Designing a minibinder against a DjlA N-terminal domain protein

The surface this binder covers is mostly helical, with hydrophobic side chains lying among arginines, lysines and acidic residues. It belongs to a co-chaperone DjlA N-terminal domain-containing protein from Bacteroidota.

Target sequence: MAEFNYKQIIYAGMVAIAGVDGEVDKTERKWVDKVFDHDFNMSRKERKEVLKIFENDKDTFTDKVTTELSQFPAFDQREAFKRICQFMLYRNDEYNKSGKSRPKGIDPEKDQLNRYRERADQMRTKLKF

Starting binder: MEPSDKTLDEFEDLLKRKKFKIALLRLLDVIDIYMDSGTEEQQERFKKLFDEAWSSYFENINQ

This is the structural model for those sequences.
């Protein structure tokens, strides 16, 4: 049974990337909304549904997102993956430019990017891409 | 836009010049064009360039 519509799947993929440490902070939410709202006109209710599921099931969230995406046509899978990866690459640039404190110890940029890569590789493998 | 070998040559040049992020972003922009309309040879070449850009981007940032 699918829990997400197509817009929600793309948003959920971004949430999976952004929420790697178990939280989606205000800056990450702002970037997701900026990239996504302009292109997709997604309702606040639809976003809250995604966030609620993330909060309830963080450990399997990425697998759930990719499983549901894999049920869409190949073009839609590639488009969704494209948007999720653009978010990942864009967010990484803005994090580096922002001068934010390092909340995660010695090398938080490296650790964060490794977790992003792991999530993105998981999605890519399941989508046969 | 139509899938062309010239555009694939440009991606290859970007990778040789170590412009991994730019290459990855541009490959992402045209992925559907190649995968939907490219010849079998163009699709295979596109996938190889994408794999290289993906791995190189993360390996170089992870340094």
């Amino acid at each position: 049974m699918a829990e997400f519509n197509y817009k929600q799947i793309i948003y959920a993929g971004m949430v999976a990337i952004a929420g790697v440490d178990g939280e989606v902070d205000k800056t990450e939410r702002k970037w997701v909304d900026k990239v996504f709202d302009h292109d997709f006109n997604m309702s606040r209710k639809e976003r809250k549904e995604v966030l609620k599921i993330f909060e309830n099931d963080k450990d399997t969230f990425t697998d759930k997102v990719t499983t549901e995406l894999s049920q869409f046509p190949a073009f839609d899978q590639r488009e969704a993956f494209k948007r999720i990866c653009q978010f990942m690459l864009y967010r990484n640039d803005e994090y580096n430019k922002s001068g934010k404190s390092r909340p995660k110890g010695i090398d938080p940029e490296k650790d964060q990017l490794n977790r992003y890569r792991e999530r993105a590789d998981q999605m890519r493998t399941k989508l046969k891409f | 836009m139509e899938p062309s070998d010239k555009t694939l040559d440009e991606f290859e040049d970007l990778l040789k010049r170590k412009k991994f992020k730019i290459a990855l972003l541009r490959l992402l922009d045209v992925i559907d064009i190649y995968m939907d309309s490219g010849t079998e040879e163009q699709q295979e070449r596109f996938k190889k360039l994408f794999d290289e850009a993906w791995s190189s981007y993360f390996e170089n940032i992870n340094q």

The 63-residue binder meets the target mainly through its second and third helices. Every residue numbered 75 or above belongs to the target. All structures and outcomes here come from computational prediction, and none is measured in an experiment. Each mutant is made from, and compared with, the parent sequence, meaning the best design so far.

1. What does Phe58→Glu do in the binder's third helix? Predicted binding is reduced, and the parent sequence stays. Phe58 rests against target Met88 and Arg117, whereas the mutant cannot be placed reliably on the target. A carboxylate probably substitutes poorly for that nonpolar contact, even near an arginine.

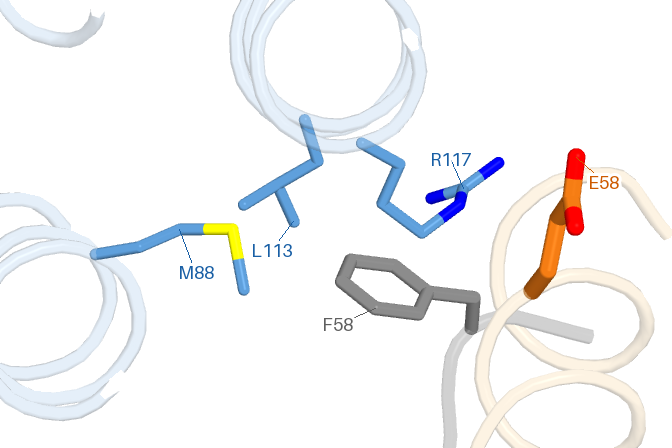
Phe58→Glu beside target Met88, Leu113 and Arg117, with the old side chain gray, the new one orange and target residues blue. In every panel, a dashed line is a polar contact in that particular model; the text goes by what most predictions agree on, which may be fewer bonds.

2. How does Trp54→Phe, in the same helix, fare? The modelled interaction gets stronger, making this the parent sequence. Tryptophan contacts target Phe81, Cys85 and Ala120 and hydrogen-bonds to Asp121, while phenylalanine only grazes Cys85 and Arg117. Contacts also disappear elsewhere, so they do not explain the gain.

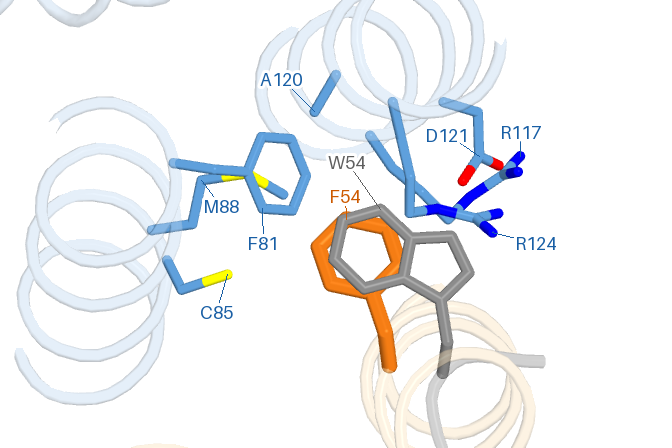
Trp54→Phe among target Phe81, Cys85, Arg117, Ala120 and Asp121.

3. What follows from Ile31→Leu, Asp32→Asn and Asp36→Glu in the second helix, plus Ile61→Gly in the tail? Predicted binding is improved, and all four are kept. Asn32 trades a salt bridge with target Arg78 for hydrogen bonds to Arg78, Glu79 and the Phe75 backbone, plausibly relieving repulsion from Glu79. Leu31 preserves the old contacts, Glu36 keeps its Arg78 salt bridge and adds Phe75, and Gly61 gives up packing against Asn92. The binder also shifts, and no single substitution can take the credit.

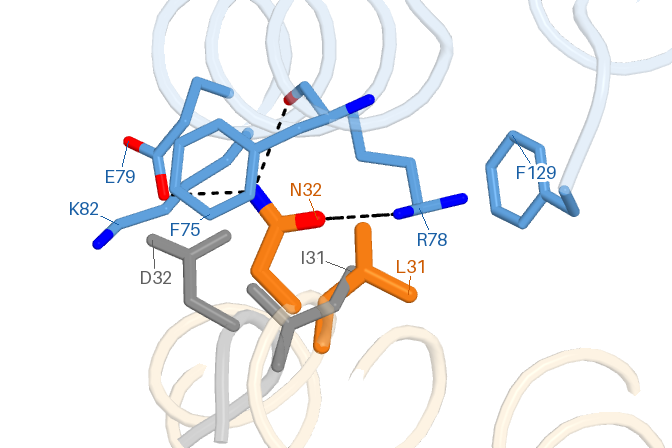
Asp32→Asn and Ile31→Leu near target Phe75, Arg78, Glu79 and Phe129.

4. What happens with Phe54→Trp in this background? The modelled interaction gets stronger, so tryptophan is carried forward. Both rings reach target Ala120 and Arg124, but the larger indole adds Phe81, Cys85 and a hydrogen bond to Asp121. The preference in mutant 2 is reversed, perhaps because the binder now sits differently.

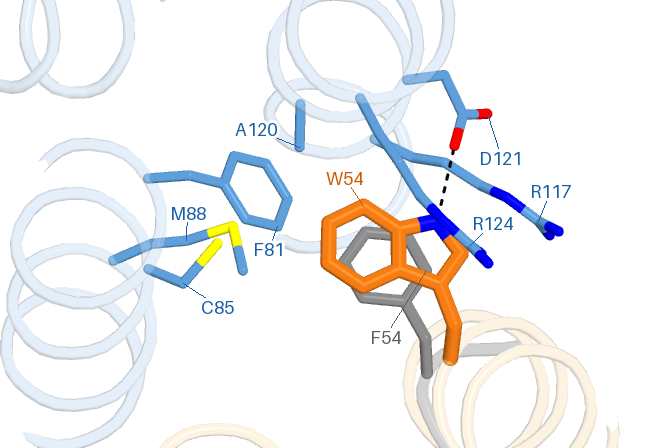
Phe54→Trp among target Phe81, Cys85, Ala120, Asp121 and Arg124.

5. How do Phe11→Ile, Asn32→Glu, Lys47→Trp and Tyr57→Phe act together? Predicted binding is greatly reduced, and none is kept. Glu32 forms a salt bridge with target Arg78 but loses asparagine's hydrogen bonds and returns negative charge near Glu79. In the third helix, Phe57 cannot hydrogen-bond to Asn92, while Trp47 adds contacts with Phe81 and Arg124. Position 11, in the first helix, has no lasting target contact. The binder moves, and the lost polar bonds are plausible but unproven causes.

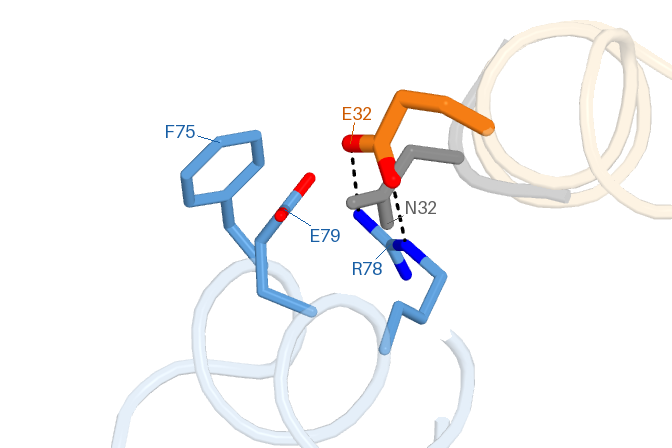
Asn32→Glu beside target Phe75, Arg78 and Glu79.

6. What about Leu28→Gln and Leu31→Gln in the second helix? The modelled interaction gets much weaker, so both leucines remain. Position 28 loses target Phe81 and Cys85, retaining Lys82, and position 31 loses Phe129, retaining Arg78. Polar amides appear ill suited to these hydrophobic partners, and the binder shifts.

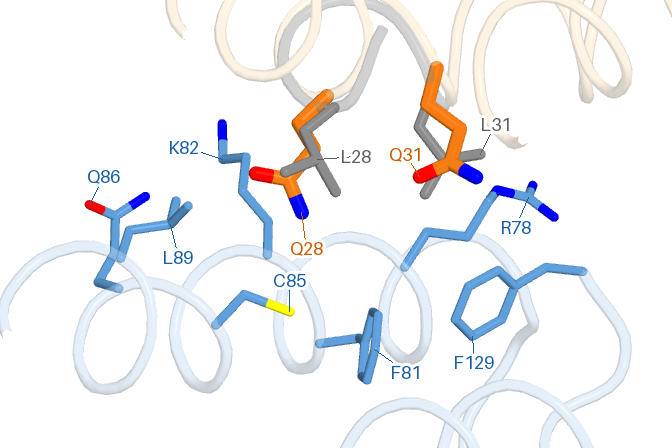
Leu28→Gln and Leu31→Gln near target Arg78, Phe81, Lys82, Cys85 and Phe129.

7. What comes of combining Lys47→Trp, Trp54→Phe and Tyr57→Phe? Predicted binding is sharply reduced, and the parent sequence stands. Position 47 still meets target Phe129. Phe54 loses Phe81, Cys85, Arg124 and the hydrogen bond to Asp121, while Phe57 loses Leu113 and the bond to Asn92. Removing packing and hydrogen-bond donors at both sites may account for the drop.

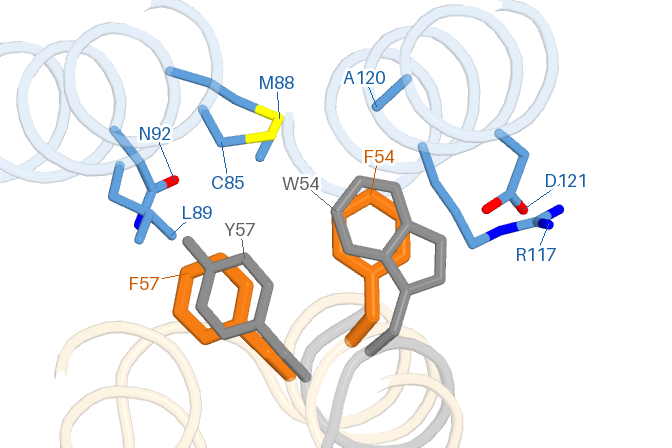
Trp54→Phe and Tyr57→Phe near target Cys85, Leu89, Asn92, Ala120 and Asp121.

8. Does Glu59→Asp in the third helix matter? Predicted binding is essentially unchanged, and Glu59 stays. Either acid forms a salt bridge with target Arg117, whose flexible side chain presumably accommodates the shorter partner.

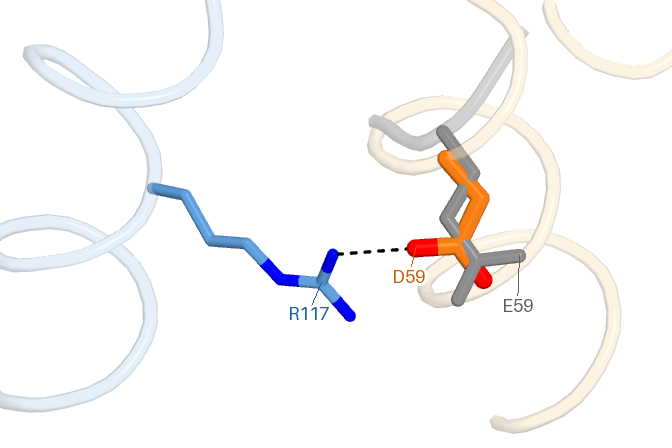
Glu59→Asp beside target Arg117.

9. What is the effect of Leu25→His in the second helix? The modelled interaction is about the same, and Leu25 is retained. Histidine lies against target Leu89 as leucine does, suggesting that this spot tolerates some polarity.

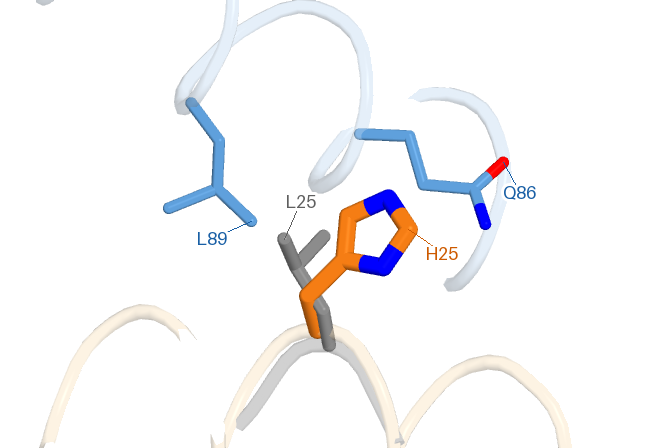
Leu25→His beside target Gln86 and Leu89.

10. How does Lys21→Arg, in the second helix, fare with Lys47→Trp? Predicted binding is improved, and both enter the parent sequence. Arg21 keeps the salt bridge to target Asp93 and adds packing there, while Trp47 takes over lysine's contact with Phe129. Binder Leu31 and Phe50 lose touch with Phe129. Either the broader guanidinium or the large indole could supply the gain.

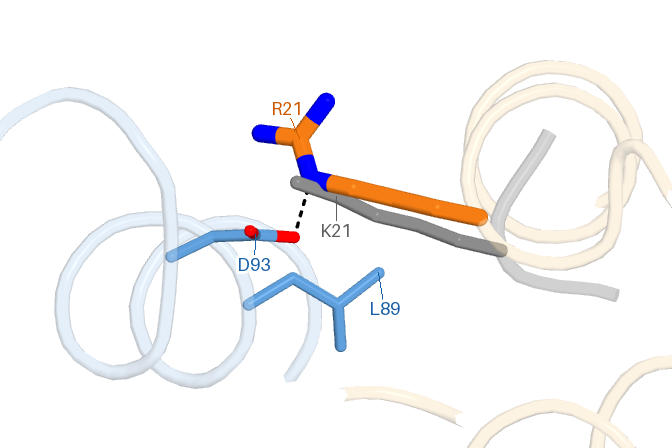
Lys21→Arg beside target Leu89 and Asp93.

11. What do Ser55→Thr and Phe58→His do in the third helix? The modelled interaction gets far weaker, and the mutant is dropped. Thr55 lacks serine's hydrogen bond to target Arg117. His58 keeps Met88 and Arg117 but loses Leu113 and Tyr116. Together with mutant 1, this suggests that position 58 prefers nonpolar side chains, although threonine may contribute.

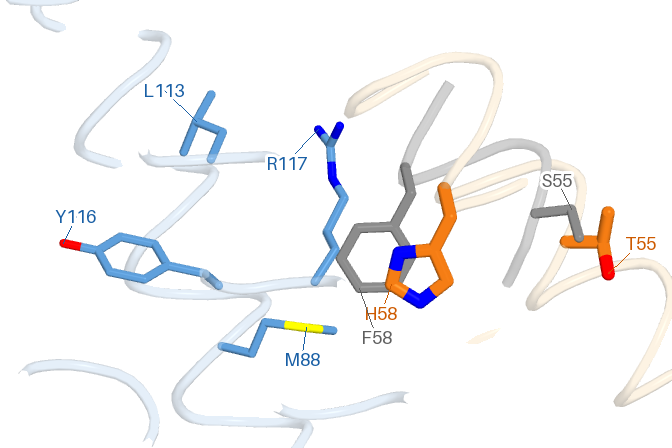
Phe58→His and Ser55→Thr near target Met88, Leu113, Tyr116 and Arg117.

12. What if Tyr57→Phe accompanies Asn62→Tyr in the tail? Predicted binding is reduced, so neither is adopted. Where Asn62 only brushes the target, Tyr62 lies against Lys110 and Leu113 and gains hydrogen bonds, including to Asn114. Phe57, however, again loses Leu113 and the bond to Asn92, which may outweigh the tail's new contacts.

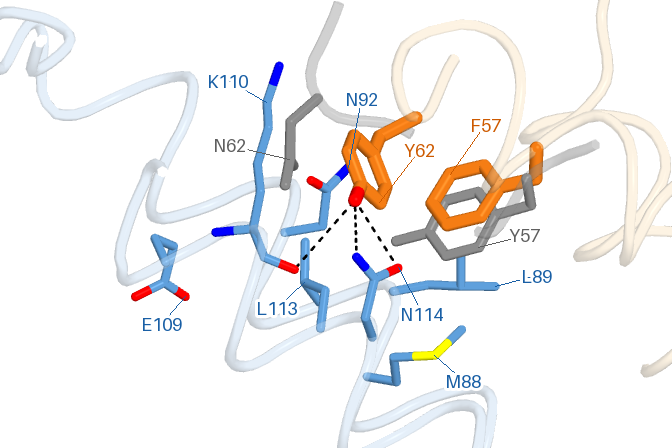
Asn62→Tyr and Tyr57→Phe near target Leu89, Asn92, Lys110, Leu113 and Asn114.

13. Where do Arg21→Lys and Trp54→Met lead? The modelled interaction gets weaker, leaving the parent sequence in place. Lys21 preserves the contacts with target Asp93. Met54 turns to Met88 and Arg117, giving up tryptophan's packing around Phe81 and Ala120 and its bond to Asp121. That makes position 54 the likelier cause, though it is not isolated.

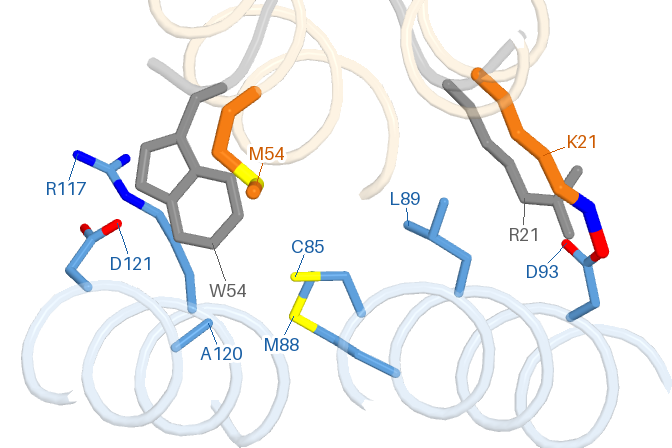
Trp54→Met and Arg21→Lys near target Met88, Asp93, Arg117, Ala120 and Asp121.

14. What results from Leu24→Met in the second helix with Ser55→Gly and Phe58→Val? Predicted binding is improved, and all three are carried forward. Met24 only skims target Leu89, Gly55 loses the bond to Arg117, and Val58 holds Leu113 and Arg117 without Met88 or Tyr116. Elsewhere, binder Trp47 gains Arg124 and Glu59 forms a salt bridge with Lys110. These gains may compensate, since the thinner local contacts do not explain the result.

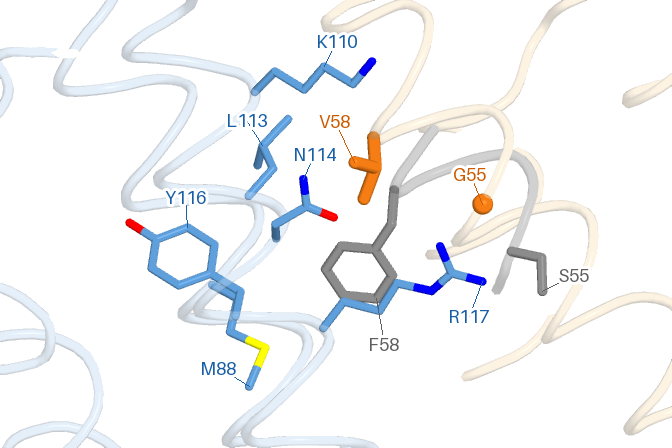
Phe58→Val and Ser55→Gly near target Met88, Lys110, Leu113, Tyr116 and Arg117.

15. How does the design respond to Arg21→Met and Phe50→Ile? The modelled interaction gets much weaker, and both are discarded. In the parent sequence, Arg21 pairs with target Asp93, and Phe50 in the third helix leans on Phe81. The mutant has no reliable bound arrangement, so blaming the missing charge or ring is an inference.

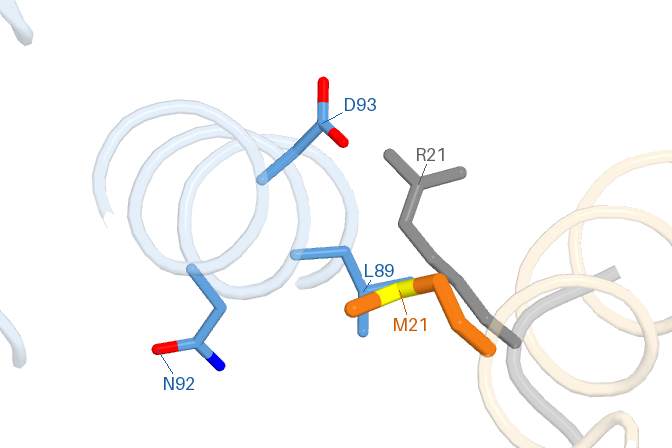
Arg21→Met beside target Leu89, Asn92 and Asp93.

16. What do Arg21→Trp, Trp47→Glu, Gly61→Ile and Asn62→Tyr produce? Predicted binding is greatly reduced, and the parent sequence is retained. Trp21 contacts target Leu89, Tyr90 and Asp93 but cannot form the salt bridge, and Glu47 loses Arg124 and Phe129. As the binder shifts, the previously loose tail settles Ile61 against Leu113 and Tyr62 against Glu109 and Asn114, apparently without offsetting those losses.

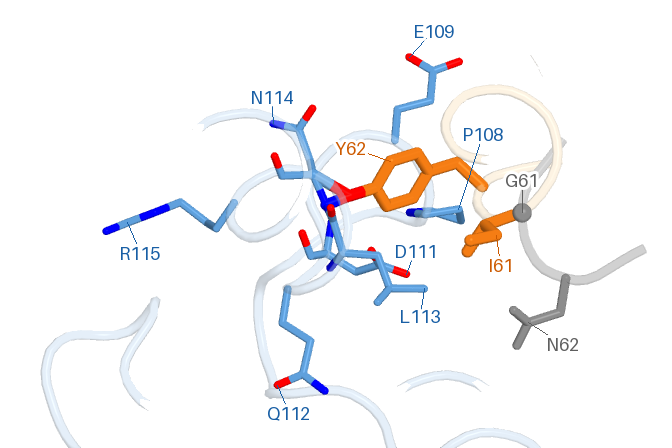
Asn62→Tyr and Gly61→Ile near target Glu109, Leu113 and Asn114, with the old binder laid onto the new pose.

The best design overall is mutant 14, with a confidently modelled interface and predicted binding far better than at the start.

Final binder: MEPSDKTLDEFEDLLKRKKFRIAMLRLLDVLNIYMESGTEEQQERFWKLFDEAWGSYVENGNQ

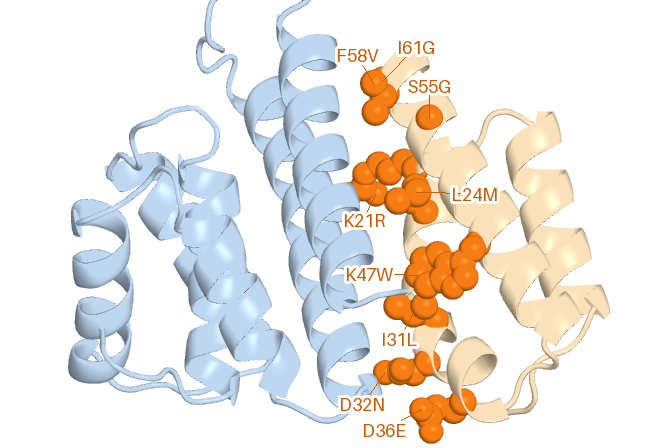
The final complex, with the target pale blue, the binder pale orange and side chains that differ from the start as orange spheres.

On the binder's second helix, the predictions favor Arg21 opposite target Asp93, leucines at 28 and 31 against Cys85, Lys82 and Arg78, and neutral Asn32 with acidic Glu36 beside Phe75 and Arg78. On the third, they favor Trp47 against target Arg124 and Phe129, Phe50 against Phe81, and Tyr57 bonded to Asn92. Position 58 suits a nonpolar residue, either phenylalanine or valine. Tryptophan is favored at 54 in the later backgrounds, finally lying against target Met88, Tyr116 and Arg117, while acids at 51 and 59 pair with Arg124 and Lys110.

The predictions disfavor polar replacements at binder positions 28, 31 and 58, acids at 32 and 47, and removal of the charge at 21 or the hydroxyl at 57. Most of these preferences come from combined substitutions, so each may depend on the surrounding sequence.